# Substitutions in a nanobody against a clostridial ABM domain-containing protein

The starting design is a 112-residue nanobody (VHH) that sits against helices, a loop and a strand of its target, an ABM domain-containing protein from Clostridia. Nothing here is measured in a laboratory: both the structures and the effects on binding are computed predictions.

Target sequence: MITILAFMKALPGKENELAEVCALLANEVKVNEKGNFMYKVHVAAADPSEFILVEKYEDEQALEIHRNTAYLKEAKVKFQTLLAVPLQLKFLNELE

Starting design: EVQLVESGGGLVQAGGSLRLSCVASGISIGNSFLAWYRQPPGNERDWVATIEGDSTTYADSVKGRFTVSRDNAKNTLYLQMNSLEPEDTATYYCWDWDYDIWGQGTLVTVSS

In silico complex, binder last:
Amino acid sequence: MITILAFMKALPGKENELAEVCALLANEVKVNEKGNFMYKVHVAAADPSEFILVEKYEDEQALEIHRNTAYLKEAKVKFQTLLAVPLQLKFLNELE
Amino acid sequence: EVQLVESGGGLVQAGGSLRLSCVASGISIGNSFLAWYRQPPGNERDWVATIEGDSTTYADSVKGRFTVSRDNAKNTLYLQMNSLEPEDTATYYCWDWDYDIWGQGTLVTVSS
């Protein structure tokens, strides 16, 4: 089980557009990726520009399938114009 | 283990050229979303250029002067920098989206 936190900061005025791209991406993951167990986007309660995506995958193979999807590649292009800073990732091992 | 290592920085006169390299290990750059960033002295990192597949994009400040490319056989990302200006002085970093991993940086100093 692989858990990823993706930290994203929206450019000023791009918060709604970033939320929309994330929502569409999450729907594609839910429909297409059997090895994904969670793909949920969150907005920080204190900062509407701060987004956290929580992802869970069965294994490295499931994660590699996600990385190679066309809809993720398309989303990355859109994120280029919506993020204020490079995204940050934290890879987690779930404790029993 | 995924690693990125930049090289090719140095001191160059305004109007000159440099080619930076970013050698990757532990990943195949052919399938990666890769970018160059730069950090001018005392400033934040600024986006320079991105490559994914055959698609390249550039910051307005470097368009027409900088070219990003890659050599899949050598697993290396390049940044060709032409018509350098003093404002291009920075530490240059390569970055991989999928692993959120940075190289250590290579310093470029452009003297007037």
């Amino acid at each position: 089980m692989i858990t990823i936190l993706a930290f994203m900061k929206a450019l000023p005025g791009k918060e709604n557009e970033l939320a929309e791209v994330c929502a569409l991406l999450a729907n594609e993951v839910k429909v297409n990726e059997k090895g994904n167990f969670m793909y949920k986007v969150h907005v920080a309660a204190a900062d509407p520009s701060e987004f956290i995506l929580v992802e869970k995958y069965e294994d490295e193979q499931a994660l590699e399938i996600h990385r190679n999807t066309a809809y993720l590649k398309e989303a990355k292009v859109k994120f280029q114009t919506l993020l204020a800073v490079p995204l940050q990732l934290k890879f987690l091992n779930e404790l029993e | 283990e995924v690693q990125l290592v930049e090289s090719g920085g140095g001191l160059v006169q305004a109007g000159g050229s440099l080619r930076l390299s970013c050698v990757a290990s532990g990943i195949s750059i052919g399938n990666s979303f890769l970018a160059w960033y730069r950090q001018p002295p005392g400033n934040e990192r600024d986006w320079v250029a991105t490559i994914e597949g055959d698609s390249t994009t550039y910051a307005d400040s470097v368009k027409g002067r900088f070219t990003v490319s890659r050599d899949n056989a050598k697993n290396t990302l390049y940044l060709q920098m032409n018509s350098l200006e003093p404002e291009d002085t920075a530490t240059y970093y390569c970055w991989d989206w999928d692993y959120d991993i940075w190289g250590q940086g290579t310093l470029v100093t452009v003297s007037s």

Numbering is sequential along each chain and follows no antibody scheme. The binder's CDR3 supplies most of the interface, spanning from the target's helical Arg67 to its loop and strand at Pro86 through Leu89. CDR1 and CDR2 meet the helix bearing target Lys73, Lys76 and Gln80, while the binder's framework residues Tyr37 and Trp102 rest on target Pro86.

(1) This variant has histidine in place of Tyr99, a CDR3 residue that lies against target Arg67 and hydrogen-bonds to it. As modeled, the substitution appears to impair binding severely. No reliable bound arrangement emerges, possibly because the shorter histidine cannot reproduce the fit of tyrosine's ring and hydroxyl.

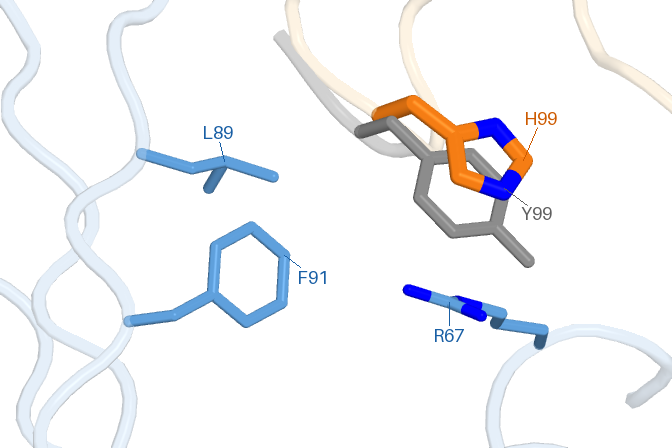
Histidine (orange, the new side chain) in place of Tyr99 (gray, the old), with target Arg67, Leu89 and Phe91 in blue. In every panel, a dashed line is a polar contact in that particular model; the text goes by what most predictions agree on, which may be fewer bonds.

(2) Leucine goes in place of Trp95, which in CDR3 covers target Pro86 and Leu87. With this substitution, the binder is predicted to grip the target far less well. Its placement becomes uncertain, suggesting that the loop needs a broader surface than leucine offers.

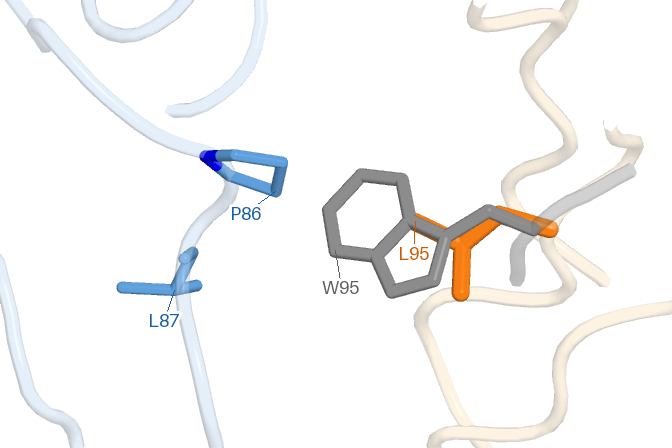
Leucine in place of Trp95, with target Pro86 and Leu87.

(3) Threonine in place of Trp97 alters a CDR3 residue that nestles against target Lys76, Phe79 and Leu87. It seems to hurt predicted binding badly, and the binder finds no settled position. A small polar side chain probably cannot bridge helix and loop as the large indole ring does.

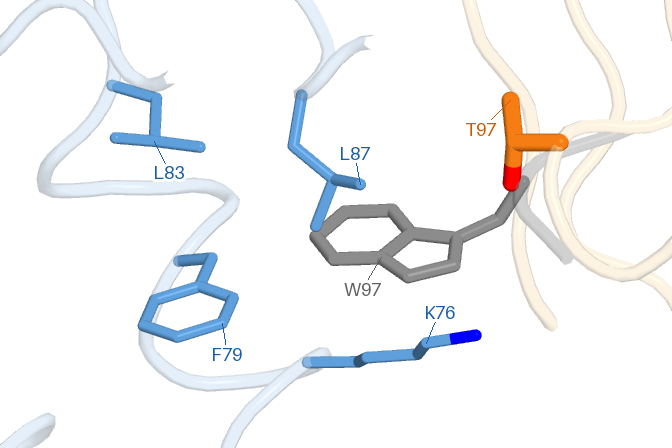
Threonine in place of Trp97, with target Lys76, Phe79, Leu83 and Leu87.

(4) This variant combines glutamine in place of Glu52 in CDR2 with alanine in place of Asp98 and valine in place of Tyr99 in CDR3. Glu52 touches target Lys73, both CDR3 residues engage target Arg67, and Asp98 forms a salt bridge with target Lys76. Against the current lead, still the starting design, it ranks far lower for predicted binding. There is no dependable structure to inspect. Losing the salt bridge and the aromatic ring is a plausible cause, but no substitution is isolated.

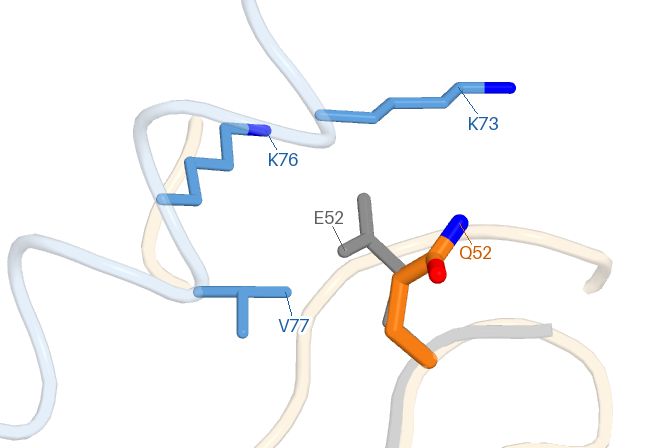
Glutamine in place of Glu52, laid onto the earlier design's pose, with target Lys73, Lys76 and Val77.

(5) The substitutions are threonine in place of Ser28, aspartate in place of Asn31 and methionine in place of Asp100. In CDR1, Ser28 makes no lasting contact and Asn31 only grazes target Asn68. In CDR3, Asp100 lies along target Gln88 and Leu89 and hydrogen-bonds to the Leu89 backbone. The combination is computed to be strongly unfavorable for binding, with no well-defined complex. Methionine's side chain cannot keep that hydrogen bond, which may contribute.

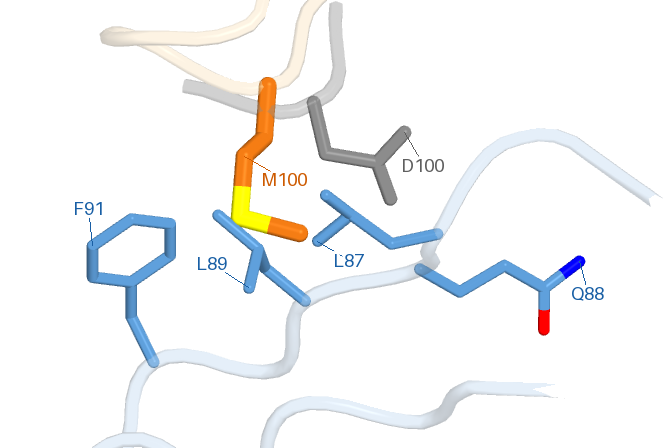
Methionine in place of Asp100, laid onto the earlier design's pose, with target Leu87, Gln88, Leu89 and Phe91.

(6) Here the model has threonine in place of Ser28, arginine in place of Tyr99 and glutamate in place of Asp100. The latter two positions face target Arg67 and the strand at Leu89, respectively. The set appears to impair predicted binding greatly and leaves the binding mode unresolved. A positive charge beside target Arg67, or a longer acid against the strand, could be responsible.

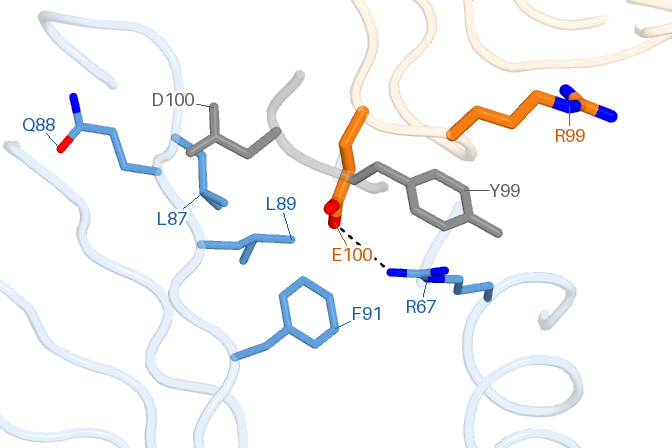
Glutamate in place of Asp100 and arginine in place of Tyr99, with target Arg67, Leu87, Gln88, Leu89 and Phe91.

(7) This variant has aspartate in place of Asn31, phenylalanine in place of Glu52 and glutamine in place of Asp100. The old residues respectively skim target Asn68, touch Lys73, and meet Gln88 and Leu89. With these substitutions, the binder is expected to grip the target better, and all three pass into the current lead. Phe52 spreads across target Lys73, Lys76 and Val77. Gln100 keeps the bond to the target's Leu89 backbone and reaches Phe91, while Asp31 makes no persistent contact.

Elsewhere, binder Tyr37 gains a hydrogen bond to target Gln88, and framework Trp47 meets target Val85 and Pro86. Binder Thr50 and Tyr99 lose their hydrogen bonds to target Gln80 and Arg67, and Trp95 leaves target Leu87. Fuller nonpolar coverage of the helix and strand may explain the gain, though no single substitution can be credited.

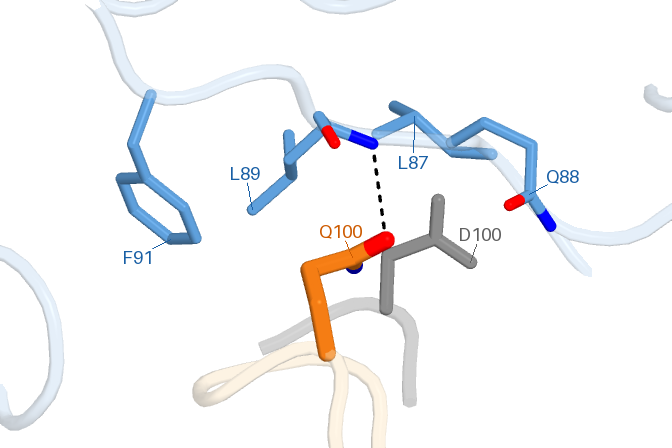
Glutamine in place of Asp100, with target Leu87, Gln88, Leu89 and Phe91.

(8) Arginine in place of Ser55 changes a CDR2 residue that, in the current lead, hydrogen-bonds to target Gln80 through both backbone and side chain. It seems to help predicted binding and is carried forward. Arg55 retains the backbone bond, lies along target Gln80 and Thr81, and hydrogen-bonds to the backbone of target Val77. Binder Thr50 regains its bond to Gln80 and touches Pro86, while Trp97 loses a contact with target Leu89. Arginine's length probably lets it reach parts of the helix that serine cannot.

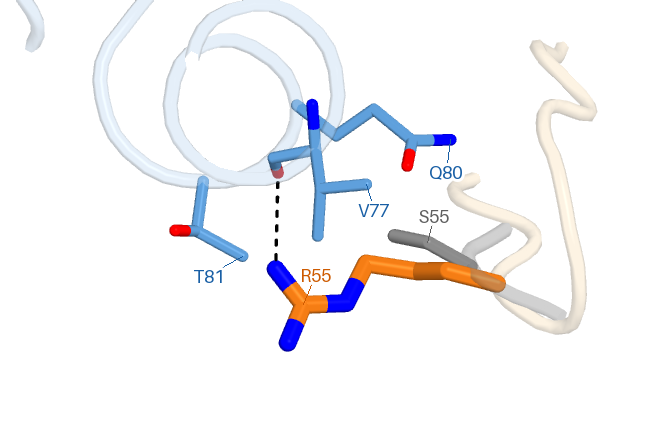
Arginine in place of Ser55, with target Val77, Gln80 and Thr81.

(9) Asparagine goes in place of Thr57, a CDR2 residue resting on target Gln80. The substitution is predicted to be unfavorable for binding. Asn57 keeps that contact and adds a hydrogen bond to the Gln80 backbone, but binder Arg55 loses its bond to target Val77. The new bond apparently does not make up for disturbing the neighbor.

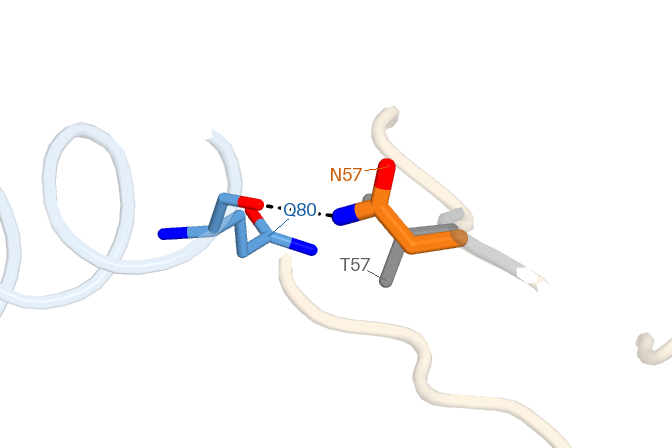
Asparagine in place of Thr57, with target Gln80.

(10) This variant has tyrosine in place of Phe33 in CDR1, with leucine in place of Thr50 and tyrosine in place of Phe52 in CDR2. Phe33 contacts target Lys76 and Gln80, Thr50 bonds to Gln80 and touches Pro86, and Phe52 covers Lys73, Lys76 and Val77. Compared with the current lead, it ranks far lower for computed binding. Tyr33 and Leu50 both lose target Gln80, Tyr52 loses Lys73, and binder Arg55 no longer bonds to Val77, although Trp97 regains target Leu89. A collectively looser hold on the helix is the likely cost.

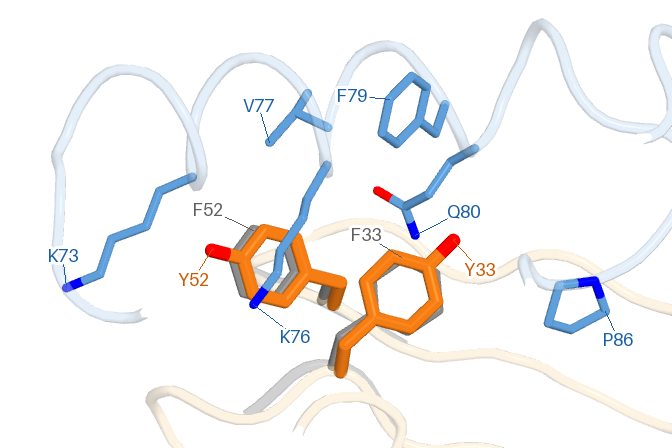
Tyrosine in place of both Phe52 and Phe33, with target Lys73, Lys76, Val77, Phe79, Gln80 and Pro86.

(11) Modeled alone here is threonine in place of Ser28, a CDR1 residue with no stable target contact. It appears to leave predicted binding essentially unaffected and is not retained. Thr28 also stays clear of the target, so its extra methyl group presumably has little to act on.

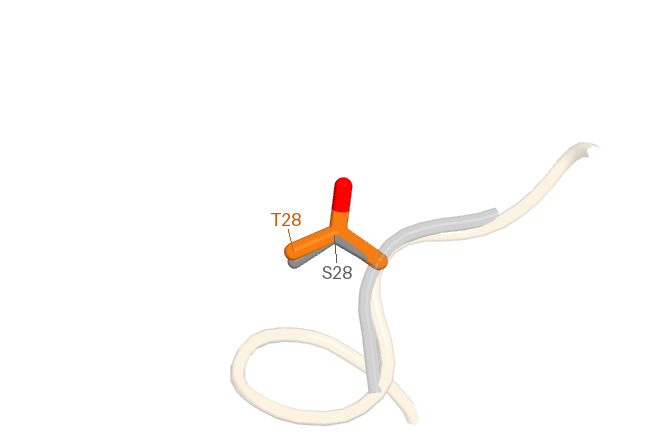
Threonine in place of Ser28, with no target residue close enough to draw.

(12) The substitutions are phenylalanine in place of Thr50, lysine in place of Thr56 and arginine in place of Asp98. Thr50 engages target Gln80 and Pro86, Thr56 in CDR2 just brushes Gln80, and Asp98 holds target Arg67 and Lys76. With this set, the binder is predicted to grip far worse and cannot be placed reliably. Reversing the charge beside two basic target residues is one plausible cause, and crowding at position 50 is another.

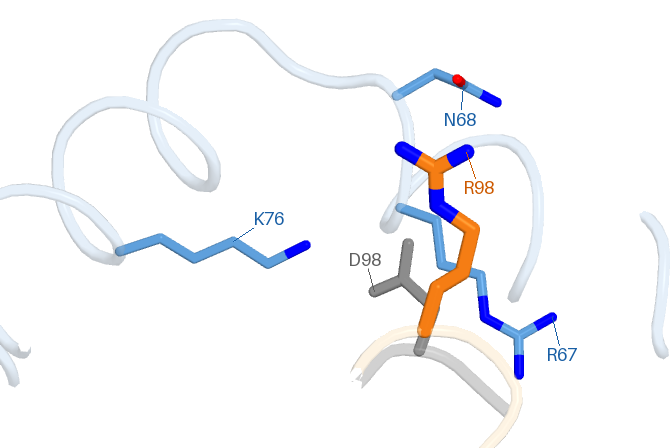
Arginine in place of Asp98, laid onto the earlier design's pose, with target Arg67, Asn68 and Lys76.

(13) Valine in place of Ile29 trims a CDR1 side chain that has no consistent contact with the target. It seems to help predicted binding and joins the current lead. Val29 has no consistent contact either, so the contacts do not explain the gain.

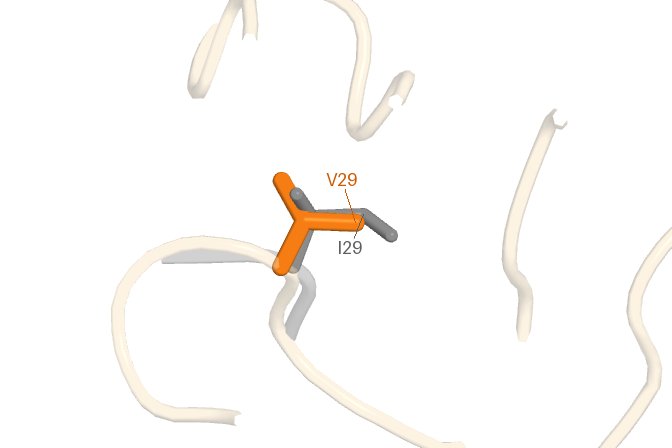
Valine in place of Ile29, with no target residue close enough to draw.

(14) This variant has threonine in place of Phe52, arginine in place of Asp98 and phenylalanine in place of Tyr99. Phe52 covers the target helix, Asp98 pairs with target Lys76, and Tyr99 now hydrogen-bonds to target Glu64 while leaning on Arg67. Benchmarked against the current lead, it ranks far lower for predicted binding, and no trustworthy complex results. The loss of the ring at 52, the negative charge at 98 or the hydroxyl at 99 could each contribute.

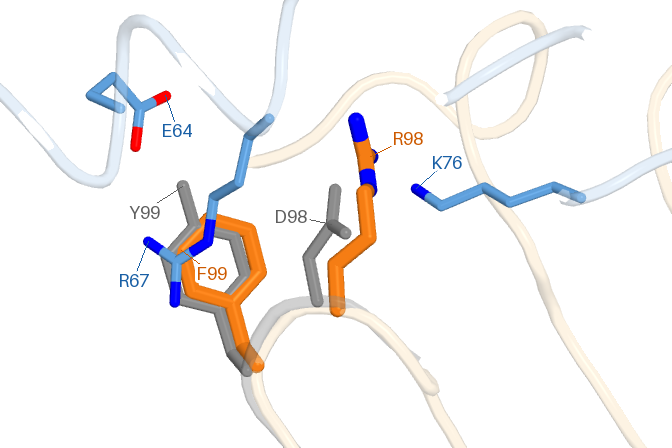
Arginine in place of Asp98 and phenylalanine in place of Tyr99, laid onto the earlier design's pose, with target Glu64, Arg67 and Lys76.

(15) Tyrosine goes in place of Ala35, glutamine in place of Arg55 and isoleucine in place of Gln100. Ala35 in CDR1 makes marginal contact with target Pro86, Arg55 bonds to target Val77, Gln80 and Thr81, and Gln100 engages target Leu89 and Phe91. The combination is computed to be highly unfavorable for binding, leaving the binder's position in doubt. Added bulk near Pro86 and lost hydrogen bonds are possible causes that cannot be separated here.

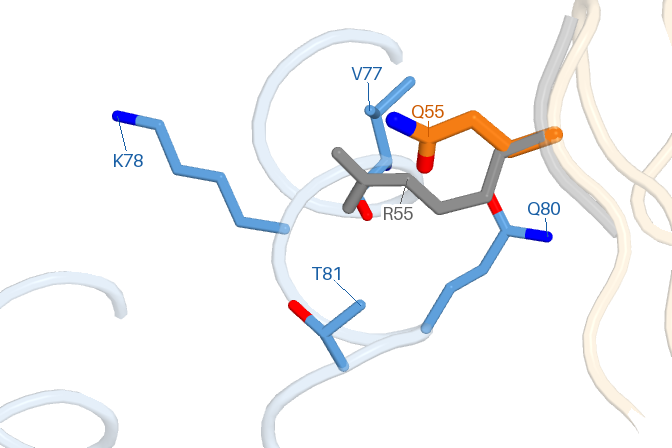
Glutamine in place of Arg55, laid onto the earlier design's pose, with target Val77, Lys78, Gln80 and Thr81.

(16) Arginine in place of Tyr99, the partner of target Glu64 and Arg67, is now modeled on its own. It appears to impair predicted binding. Arg99 forms a salt bridge with Glu64 but also lies against Arg67, bringing like charges together. That repulsion, along with the loss of the ring, probably outweighs the new pairing.

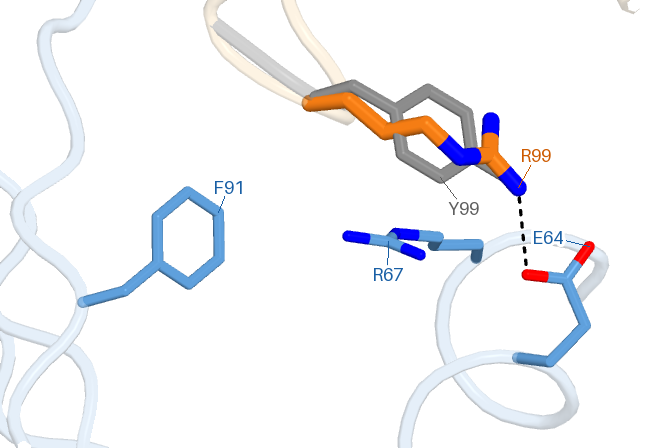
Arginine in place of Tyr99, with target Glu64, Arg67 and Phe91.

(17) Tyrosine in place of Phe52 adds a hydroxyl to the ring covering target Lys73, Lys76 and Val77. With it, the binder is expected to grip about the same, and the current lead keeps phenylalanine. Tyr52 preserves those contacts, suggesting that the ring is what matters. It also hints that the loss in variant 10 involves the substitutions at 33 or 50.

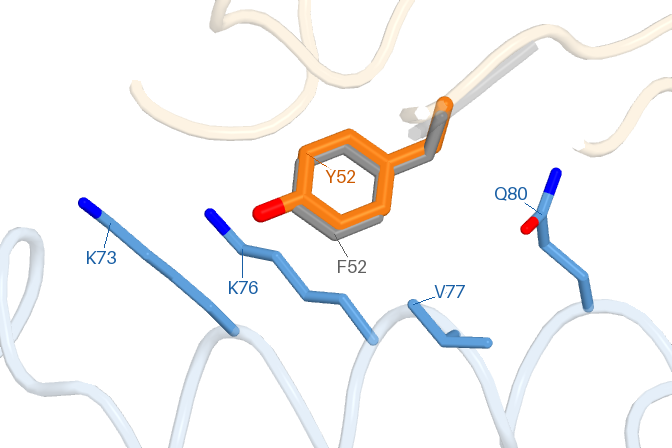
Tyrosine in place of Phe52, with target Lys73, Lys76, Val77 and Gln80.

(18) Histidine in place of Phe52 changes the same ring over target Lys73, Lys76 and Val77. It seems to hurt predicted binding severely. His52 keeps only Lys73, and the binder shifts. Its Trp47 leaves target Val85 and Pro86, and Thr50 leaves Pro86, while Phe33 picks up target Val77 and Trp102 meets Pro86. A smaller, more polar ring probably covers this patch too poorly to hold the binder's orientation.

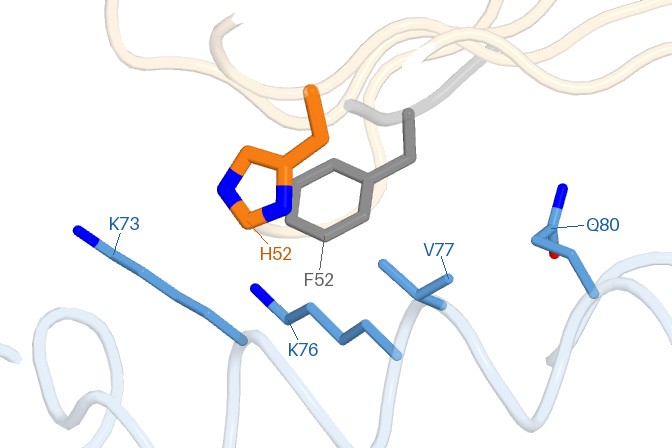
Histidine in place of Phe52, with target Lys73, Lys76, Val77 and Gln80.

(19) Phenylalanine goes in place of Trp95, which rests on target Pro86. Against the current lead, the variant ranks far lower for predicted binding and yields no convincing bound structure. Since leucine fares similarly, the site likely needs tryptophan's full size and shape, beyond simply a hydrophobic or aromatic group.

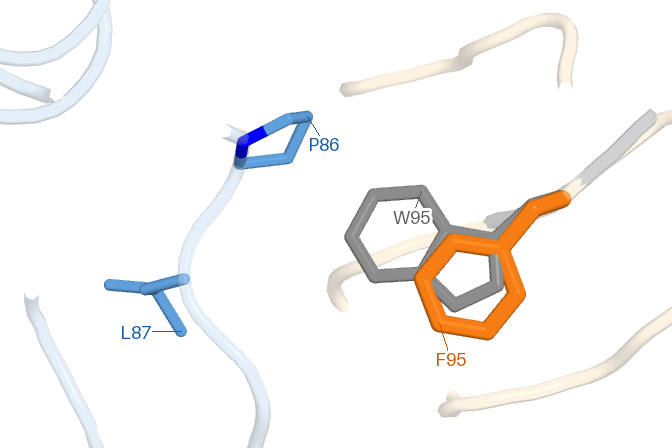
Phenylalanine in place of Trp95, laid onto the earlier design's pose, with target Pro86 and Leu87.

The best design overall is variant 13, which ranks far above the start for predicted binding. It carries valine in place of Ile29, aspartate in place of Asn31, phenylalanine in place of Glu52, arginine in place of Ser55 and glutamine in place of Asp100, and its interface is modeled with confidence.

Final design: EVQLVESGGGLVQAGGSLRLSCVASGISVGDSFLAWYRQPPGNERDWVATIFGDRTTYADSVKGRFTVSRDNAKNTLYLQMNSLEPEDTATYYCWDWDYQIWGQGTLVTVSS

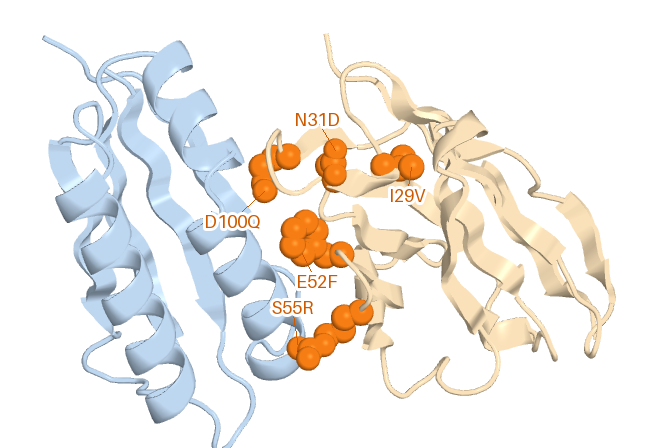
The whole final complex, with the target pale blue, the binder pale orange and the side chains that differ from the start as orange spheres.

Against this target, the predictions favor a broad aromatic surface. Binder Trp95 covers target Pro86, supported by Tyr37 and Trp47, and Trp97 spans target Lys76, Phe79 and Leu87. Phenylalanine or tyrosine at binder position 52 suits target Val77 and the hydrocarbon stems of Lys73 and Lys76, with Phe33 alongside on Lys76 and Gln80.

Around this surface, they favor well-matched polar groups. Binder Arg55 reaches along the helix, and Thr50 and Thr57 join it at target Gln80. Asp98 offers a negative charge to target Lys76 and Arg67, Tyr99 links target Glu64 and Arg67, and Gln100 bonds to the target's Leu89 backbone. The evidence for positions 33, 50, 98 and 100 comes only from contacts and combined substitutions, and the preference for Val29 is unexplained.

The predictions argue against shrinking either CDR3 tryptophan, and against histidine at 52, asparagine at 57, and histidine or arginine at 99. Less certainly, they disfavor removing the acid at 98, adding bulk at 50 or making 100 nonpolar. An added hydrogen bond or salt bridge need not improve predicted binding if it displaces a neighbor's bond or brings like charges together.